Reading a nanobody interface, mutation by mutation

The starting design is a nanobody (VHH) that has no reliably predicted way of sitting on its target, an HPt domain-containing protein from Chromatiaceae. All structures and binding outcomes here are computed estimates, and none has been measured.

Target sequence: MTTADIKAIHDPDLALARAGGRADVRDGTLIGLLDLLDDPTRGGLLLDVDRYSRETAVCREAAHRAVGVARQAATPQLEALLVALEEALAAGDLAAAARWGQRLPAAVEAVCTVLGGNGSSGQMSD

Starting nanobody: EVQLVESGGRLVRTGGSLRLSCAASGFTLSTYVVGWFRQAPGKEREVVAAIETSIGYTWHADFVKGRFTISRDNAKNTVYLQMNSLKPEDTAVYYCAASKDPVVSYSPSDYDYWGQGTQVTVSS

Predicted structure:
């Protein structure tokens, strides 16, 4: 099994539809999602599962916000993980939250790979 | 008393259409990933389509894309498979299955609950 379903990572037709047919909004939403999840003070804290037990309410709020952006960006794999994470945090089920959250870095990287393949240029490491 | 019950399988001519239903009792489908699988004689069970019912996202295998559509009706606790432009190679037993994993692989082993199956036969 070597083929990931690219649309499960990012569905460009669905993203365009959700952007009202505007490619600039579509692209900006996807970039905004990645920026949100790269910033530890906003959504990036979700990539550190150790914070879930210490800062459960903050992490739940961040997950809630990230779900909306992931949906708008048409990133269903990432959206599904974030929904499950938000629900687990809301229920106080920290074991489930950690289980779903530890899959977030790979899901984010998959989106970055799709975006980078769309012609992003000149970006250095980091 | 958790159950998934498929219905709607029958004999149909090439080019015909069918709608399969998967009704759940004892649990609420809208919190699960639901998949349709099929198994032809002598072949491995393969995924046909799946729906992440919590977010409404649907996925369809390439071999059925444009012909089959998975959907849900949460009020009826039911998931459907609309099958159009049927071909003889679609002949199989069709199963619905449910998983609590929010991002499920397309492997049958990742699904927790299974229906009994419903036979679809497409005549040439």
């Amino acid at each position: 099994m070597t083929t990931a379903d690219i649309k499960a990572i990012h569905d460009p037709d669905l993203a365009l539809a959700r952007a009202g047919g505007r490619a600039d909004v579509r692209d900006g939403t996807l970039i905004g999602l990645l920026d949100l999840l790269d910033d530890p003070t906003r959504g990036g804290l979700l990539l550190d599962v150790d914070r879930y037990s210490r800062e459960t309410a903050v992490c739940r709020e961040a997950a809630h916000r990230a779900v909306g952006v992931a949906r708008q960006a048409a990133t269903p794999q990432l959206e599904a993980l974030l929904v499950a994470l938000e629900e687990a945090l809301a229920a106080g089920d920290l074991a489930a939250a950690a289980r779903w959250g530890q899959r977030l870095p790979a899901a984010v990287e998959a989106v970055c790979t799709v975006l980078g393949g769309n012609g992003s240029s000149g970006q250095m490491s980091d | 008393e958790v159950q998934l019950v498929e219905s709607g399988g029958r004999l149909v001519r090439t080019g015909g259409s069918l709608r399969l239903s998967c009704a759940a009792s004892g649990f609420t489908l809208s919190t699960y990933v639901v998949g349709w699988f099929r198994q032809a004689p002598g072949k491995e069970r393969e995924v046909v389509a799946a729906i992440e019912t919590s977010i409404g996202y649907t996925w369809h295998a390439d071999f059925v894309k444009g012909r089959f559509t998975i959907s849900r009706d949460n009020a009826k606790n039911t998931v459907y498979l609309q099958m159009n432009s049927l071909k003889p190679e679609d002949t199989a037993v069709y199963y619905c299955a449910a998983s609590k994993d929010p991002v499920v692989s397309y492997s049958p082993s990742d699904y927790d609950y299974w229906g009994q199956g419903t036979q679809v036969t497409v005549s040439s």

Residues are numbered sequentially along each chain, without an antibody numbering scheme. Each trial mutates the binding loops (CDRs) of the running best, which at first is the starting design.

1. Q: Should I welcome p.Asp101Asn in CDR3, or worry about it? A: Worry, as binding is predicted to worsen. The mutation removes a negative charge while keeping a similar shape. Neither version has a dependable pose, so contacts cannot explain the loss.

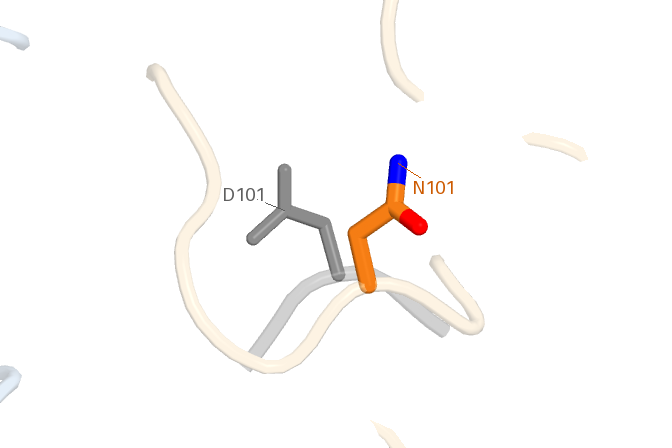
The p.Asp101Asn site, with the old binder laid onto the new pose, shows the old side chain in gray and the new in orange, while target residues, blue in close-ups, are too distant to draw. In every panel, a dashed line is a polar contact in that particular model; only those that persist from model to model count as bonds in the text.

2. Q: What is the verdict on p.Ile55Leu in CDR2? A: Unfavourable; predicted binding goes down. The side chain stays hydrophobic and only its branch point moves, but with both placements uncertain, the cause is unclear.

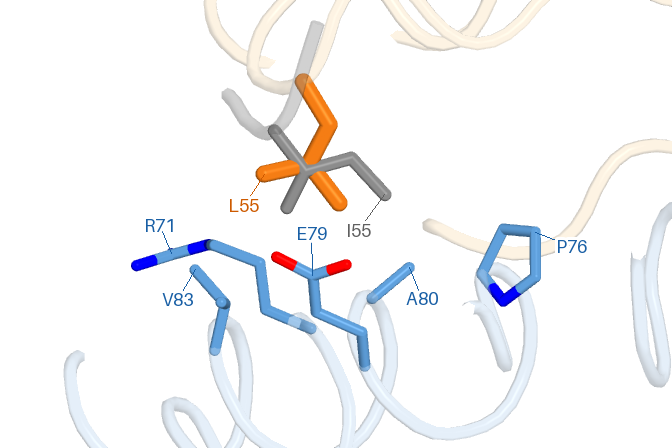
The p.Ile55Leu site with target Arg71, Pro76, Glu79, Ala80 and Val83.

3. Q: Is the CDR3 variant p.Tyr106Leu a stronger or weaker binder than the running best? A: Weaker, by prediction. A smaller aliphatic group replaces the aromatic ring and its hydroxyl, and there is still no trustworthy interface to interpret.

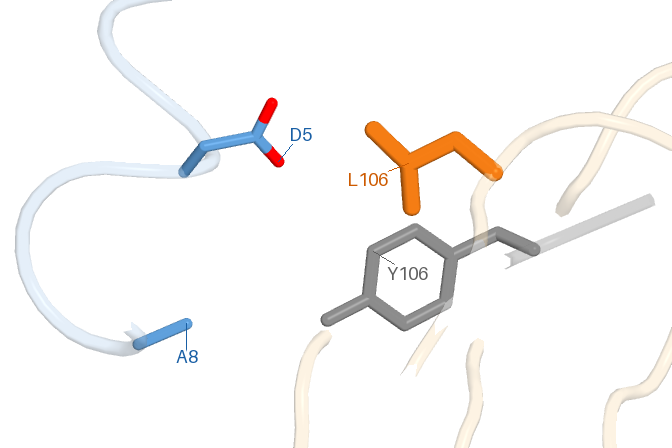
The p.Tyr106Leu site with target Asp5 and Ala8.

4. Q: Does p.Tyr57Met in CDR2 reduce or raise affinity? A: Computed affinity decreases. Trading the ring for a flexible, sulfur-containing chain leaves the pose unresolved, and the starting design remains the running best.

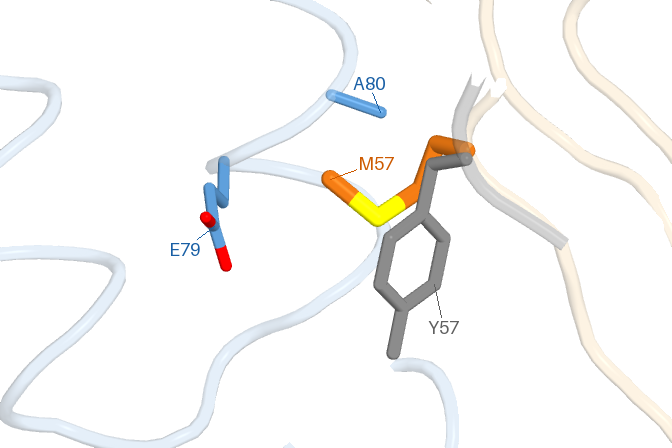
The p.Tyr57Met site with target Glu79 and Ala80, the old binder laid onto the new pose.

5. Q: Tighter or looser binding after p.Glu52Asn in CDR2? A: Far tighter, the prediction says, and this becomes the running best. The nanobody now takes a definite pose, although its Asn52 only grazes target Ala80. So slight a contact suggests that the benefit lies in removing glutamate, whose length or charge may be awkward beside this target helix.

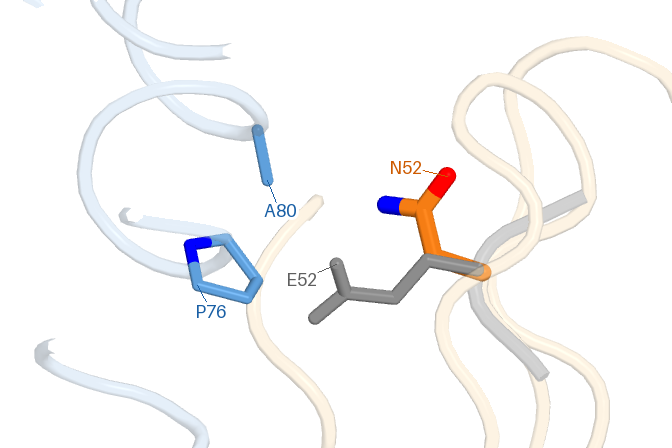
The p.Glu52Asn site with target Pro76 and Ala80.

6. Q: Is p.Ile55Arg together with p.Asp101Gln a help, a hindrance, or neither? A: A large hindrance to predicted binding. In the running best, Ile55 rests against target Pro76, Glu79, Ala80 and Val83, while binder Asp101 forms a salt bridge with target Arg103. The variant loses its settled pose. Arginine may crowd a mostly nonpolar patch, and glutamine cannot pair charges, but their effects cannot be separated here.

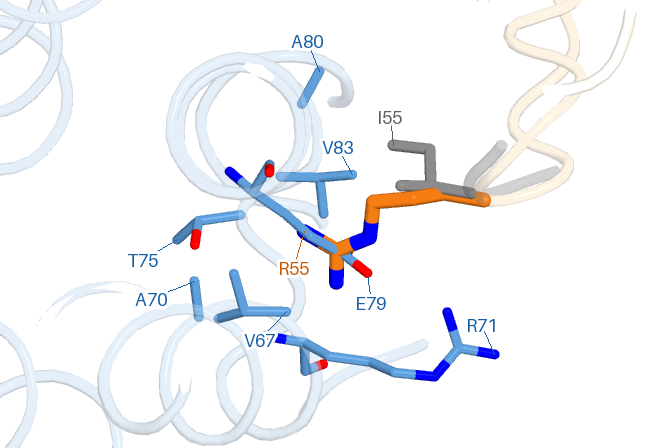
The p.Ile55Arg site, laid onto the earlier pose, with target residues including Arg71, Glu79, Ala80 and Val83.

7. Q: Is p.Pro102Ala in CDR3 cause for hope or concern? A: Concern, since binding is predicted to worsen sharply. Binder Pro102 nestles against target Ala80, Leu81, Ala84 and Trp100, whereas the alanine variant cannot be placed reliably. Proline probably supplies both nonpolar surface and a backbone restraint that shapes the loop.

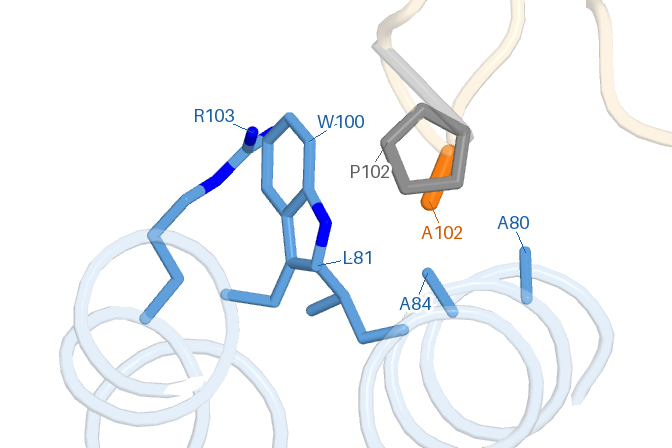
The p.Pro102Ala site, laid onto the earlier pose, with target Ala80, Leu81, Ala84, Trp100 and Arg103.

8. Q: How would you judge p.Thr31Arg in CDR1? A: Neutral; predicted binding is about flat, so threonine stays. Binder Thr31 only brushes target Glu87, while arginine lies against it and forms a salt bridge. The attraction may be offset by the cost of shedding water and immobilizing a long side chain.

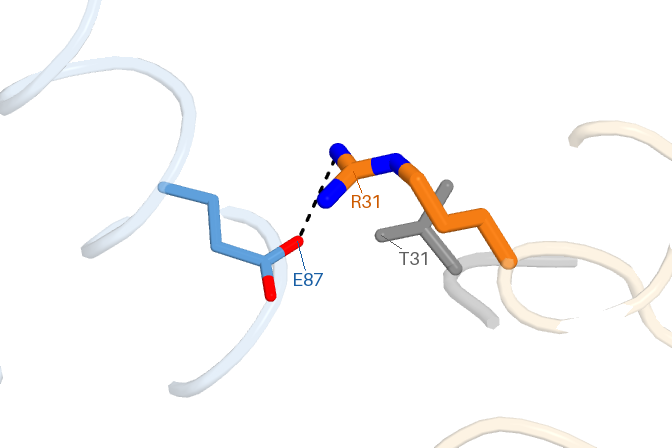
The p.Thr31Arg site with target Glu87.

9. Q: Does p.Tyr106Lys make a stronger or weaker binder? A: Neither; it is predicted to be about on par with the running best and is not kept. A hydrogen bond to target Asp5 becomes a salt bridge with the same residue. Apparently, one polar contact serves about as well as the other.

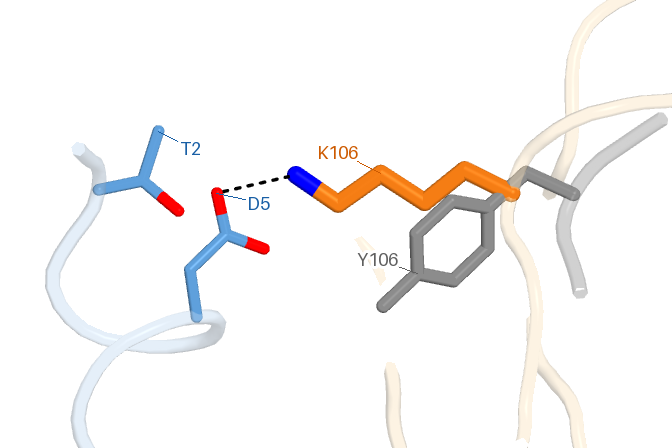
The p.Tyr106Lys site with target Thr2 and Asp5.

10. Q: Does p.Tyr57Ala with p.Asp101Glu lower or raise affinity? A: Modelled affinity falls steeply. Beforehand, binder Tyr57 leans on target Ala8 and Pro76, and binder Asp101 pairs with target Arg103; afterwards, the pose is uncertain. Alanine removes the ring, and glutamate holds its charge one carbon farther out. Either or both could be responsible.

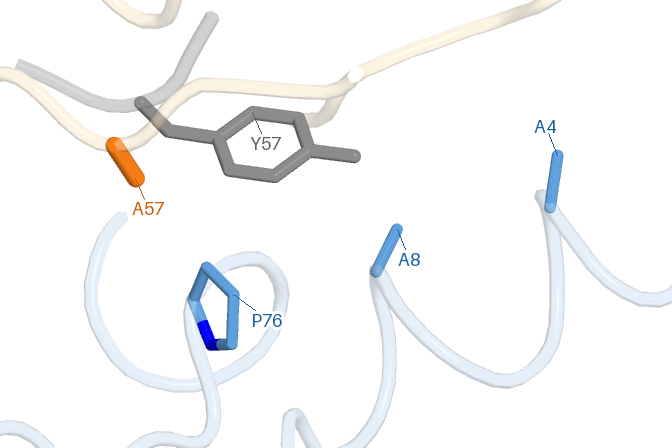
The p.Tyr57Ala site with target Ala4, Ala8 and Pro76.

11. Q: Tighter or looser after p.Asp101Ser? A: Much looser, as computed. The salt bridge to target Arg103 becomes a hydrogen bond. Binder Val104 gains a backbone hydrogen bond to target Gln77, but packing is lost between binder Pro102 and target Ala80, and between binder Val103 and target Leu81. This suggests that the charge pair also helps seat the neighbouring hydrophobic residues.

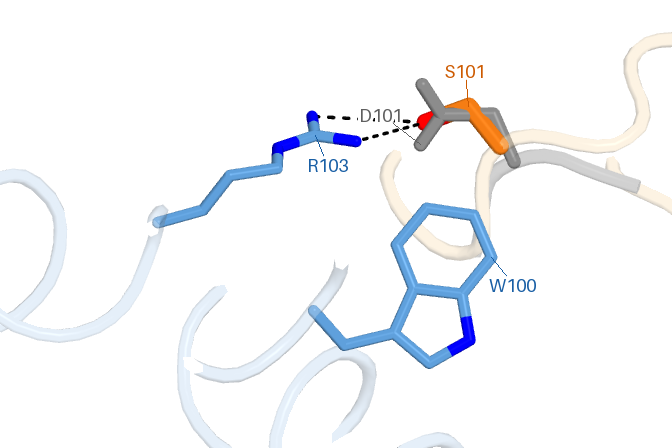
The p.Asp101Ser site with target Trp100 and Arg103.

12. Q: Would you call p.Tyr57Leu plus p.Lys100Trp a help, a hindrance, or neither? A: A major hindrance, by prediction. In the running best, Tyr57 covers target Ala8 and Pro76, and CDR3's Lys100 just reaches the target's Trp100. The variant has no dependable placement, which could reflect the lost ring at 57, the added bulk at 100, or both.

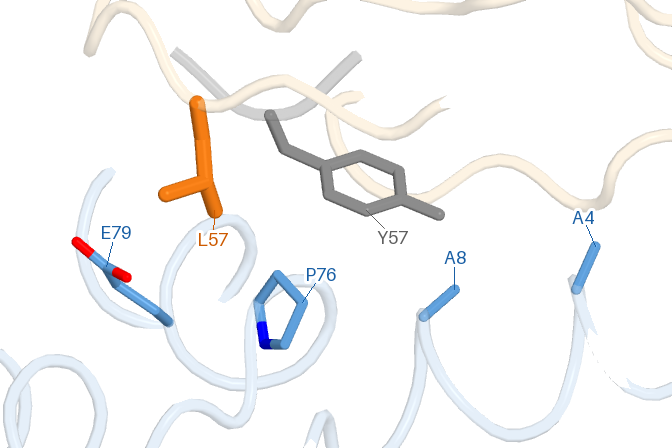
The p.Tyr57Leu site with target Ala4, Ala8, Pro76 and Glu79.

13. Q: Should I feel hopeful or uneasy about p.Pro102Val? A: Uneasy; binding is predicted to worsen greatly. Valine meets target Ala80, Leu81, Ala84 and Trp100 just as proline does, and binder Tyr106 even gains packing against target Ala4. The contacts do not explain the loss, which may instead involve proline's particular shape and rigidity.

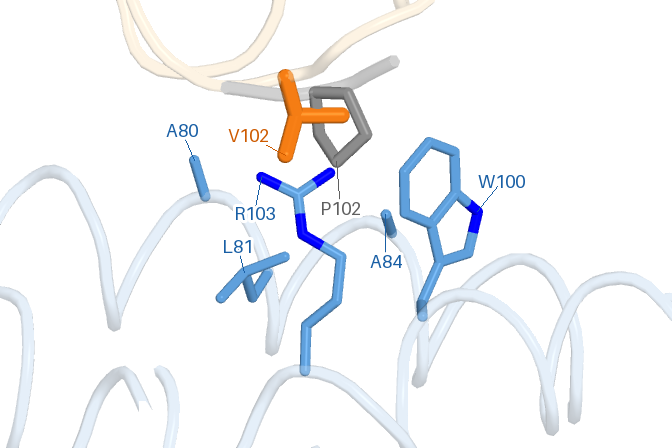
The p.Pro102Val site with target Ala80, Leu81, Ala84, Trp100 and Arg103.

14. Q: What verdict would you give p.Pro102Trp? A: Very unfavourable; expected binding drops a long way. Proline's fit against the same hydrophobic patch gives way to an unresolved pose. Tryptophan may be too large, but small, medium and large replacements all fare badly, so size alone seems an insufficient explanation.

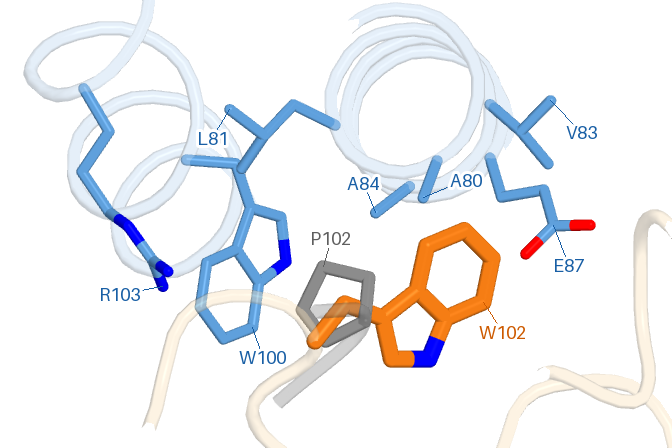
The p.Pro102Trp site, laid onto the earlier pose, with target residues including Ala80, Leu81, Ala84 and Trp100.

15. Q: Is a variant with p.Tyr57Val and p.Tyr106His stronger or weaker than the running best? A: Far weaker, as modelled. With no reliable pose, neither Tyr57's packing against target Ala8 and Pro76 nor Tyr106's hydrogen bond to target Asp5 has a clear replacement. Since binder position 106 tolerates lysine, suspicion falls on 57, though this trial does not isolate it.

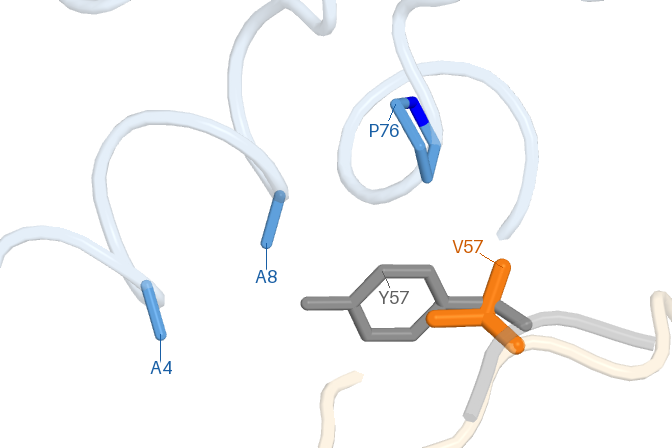
The p.Tyr57Val site with target Ala4, Ala8 and Pro76.

16. Q: Does p.Lys100Asp with p.Tyr106Phe reduce or raise affinity? A: Predicted affinity increases, and both mutations join Asn52 in the running best. Where lysine only skims target Trp100, binder Asp100 forms a salt bridge with target Arg99, plausibly suiting a helix that also carries Arg103. Binder Phe106 lacks the hydroxyl, loses the hydrogen bond to target Asp5, and lightly touches that residue and Thr3. Meanwhile, binder Tyr57 gains hydrogen bonds to target Asp5 and the Ala8 backbone, and binder Trp59 settles against Asp5. Neither mutation can take the credit alone.

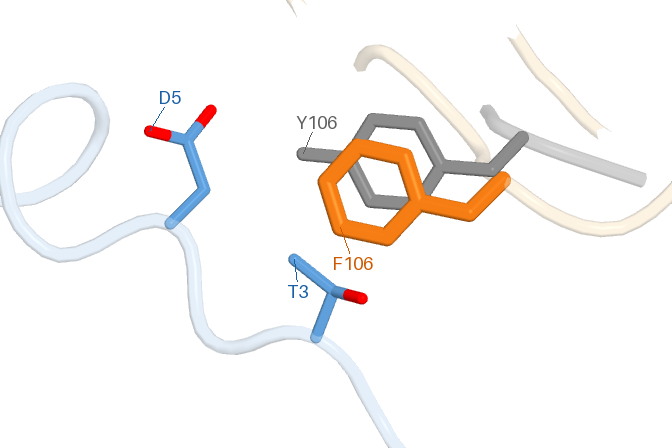
The p.Tyr106Phe site with target Thr3 and Asp5.

17. Q: Tighter or looser binding after p.Val104Ile in CDR3? A: Tighter, by prediction, and the mutation is kept. Neither side chain holds a consistent contact with the target, so direct contacts do not explain the gain. The extra carbon might support the loop's own packing.

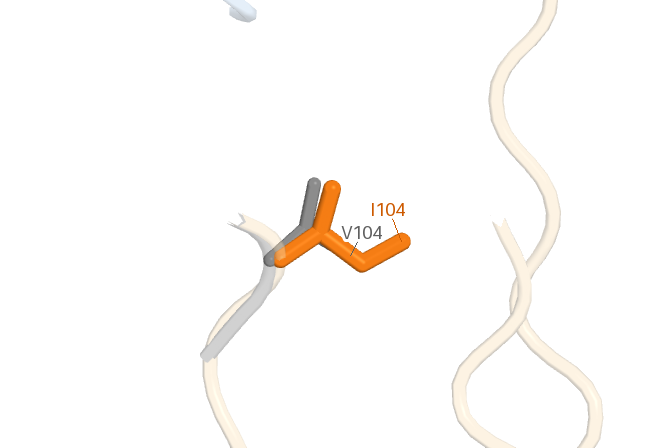
The p.Val104Ile site, with no target residue near enough to draw.

The overall best design carries p.Glu52Asn, p.Lys100Asp, p.Val104Ile and p.Tyr106Phe. It has a confidently modelled interface and is predicted to bind far better than the start.

Final nanobody: EVQLVESGGRLVRTGGSLRLSCAASGFTLSTYVVGWFRQAPGKEREVVAAINTSIGYTWHADFVKGRFTISRDNAKNTVYLQMNSLKPEDTAVYYCAASDDPVISFSPSDYDYWGQGTQVTVSS

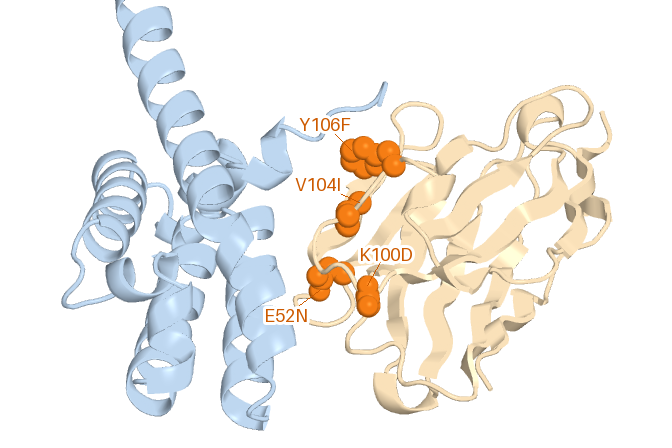
The whole final complex, with the target pale blue, the binder pale orange and side chains that differ from the start as orange spheres.

What does this target want from a binder? The predictions favor an interface carried by CDR3 and CDR2. In CDR3, they favor aspartates at 100 and 101, facing target Arg99 and Arg103, then proline at 102 against target Ala80, Leu81, Ala84 and Trp100. Nonpolar side chains complete the loop: Val103 against target Gln77 and Leu81, Phe106 against target Thr3 and Asp5, and Ile104, which seems to help indirectly. In CDR2, they favor a short, neutral asparagine at 52, isoleucine at 55 along the target helix from Pro76 to Val83, and tyrosine at 57, which covers target Ala8 and Pro76 and hydrogen-bonds to Asp5. Binder Trp59 also rests against that aspartate.

The predictions argue against glutamate at binder position 52, losing the charge at 101, replacing Pro102 and, less certainly, removing the ring at 57. They show no clear reward for the salt bridges offered by arginine at 31 or lysine at 106.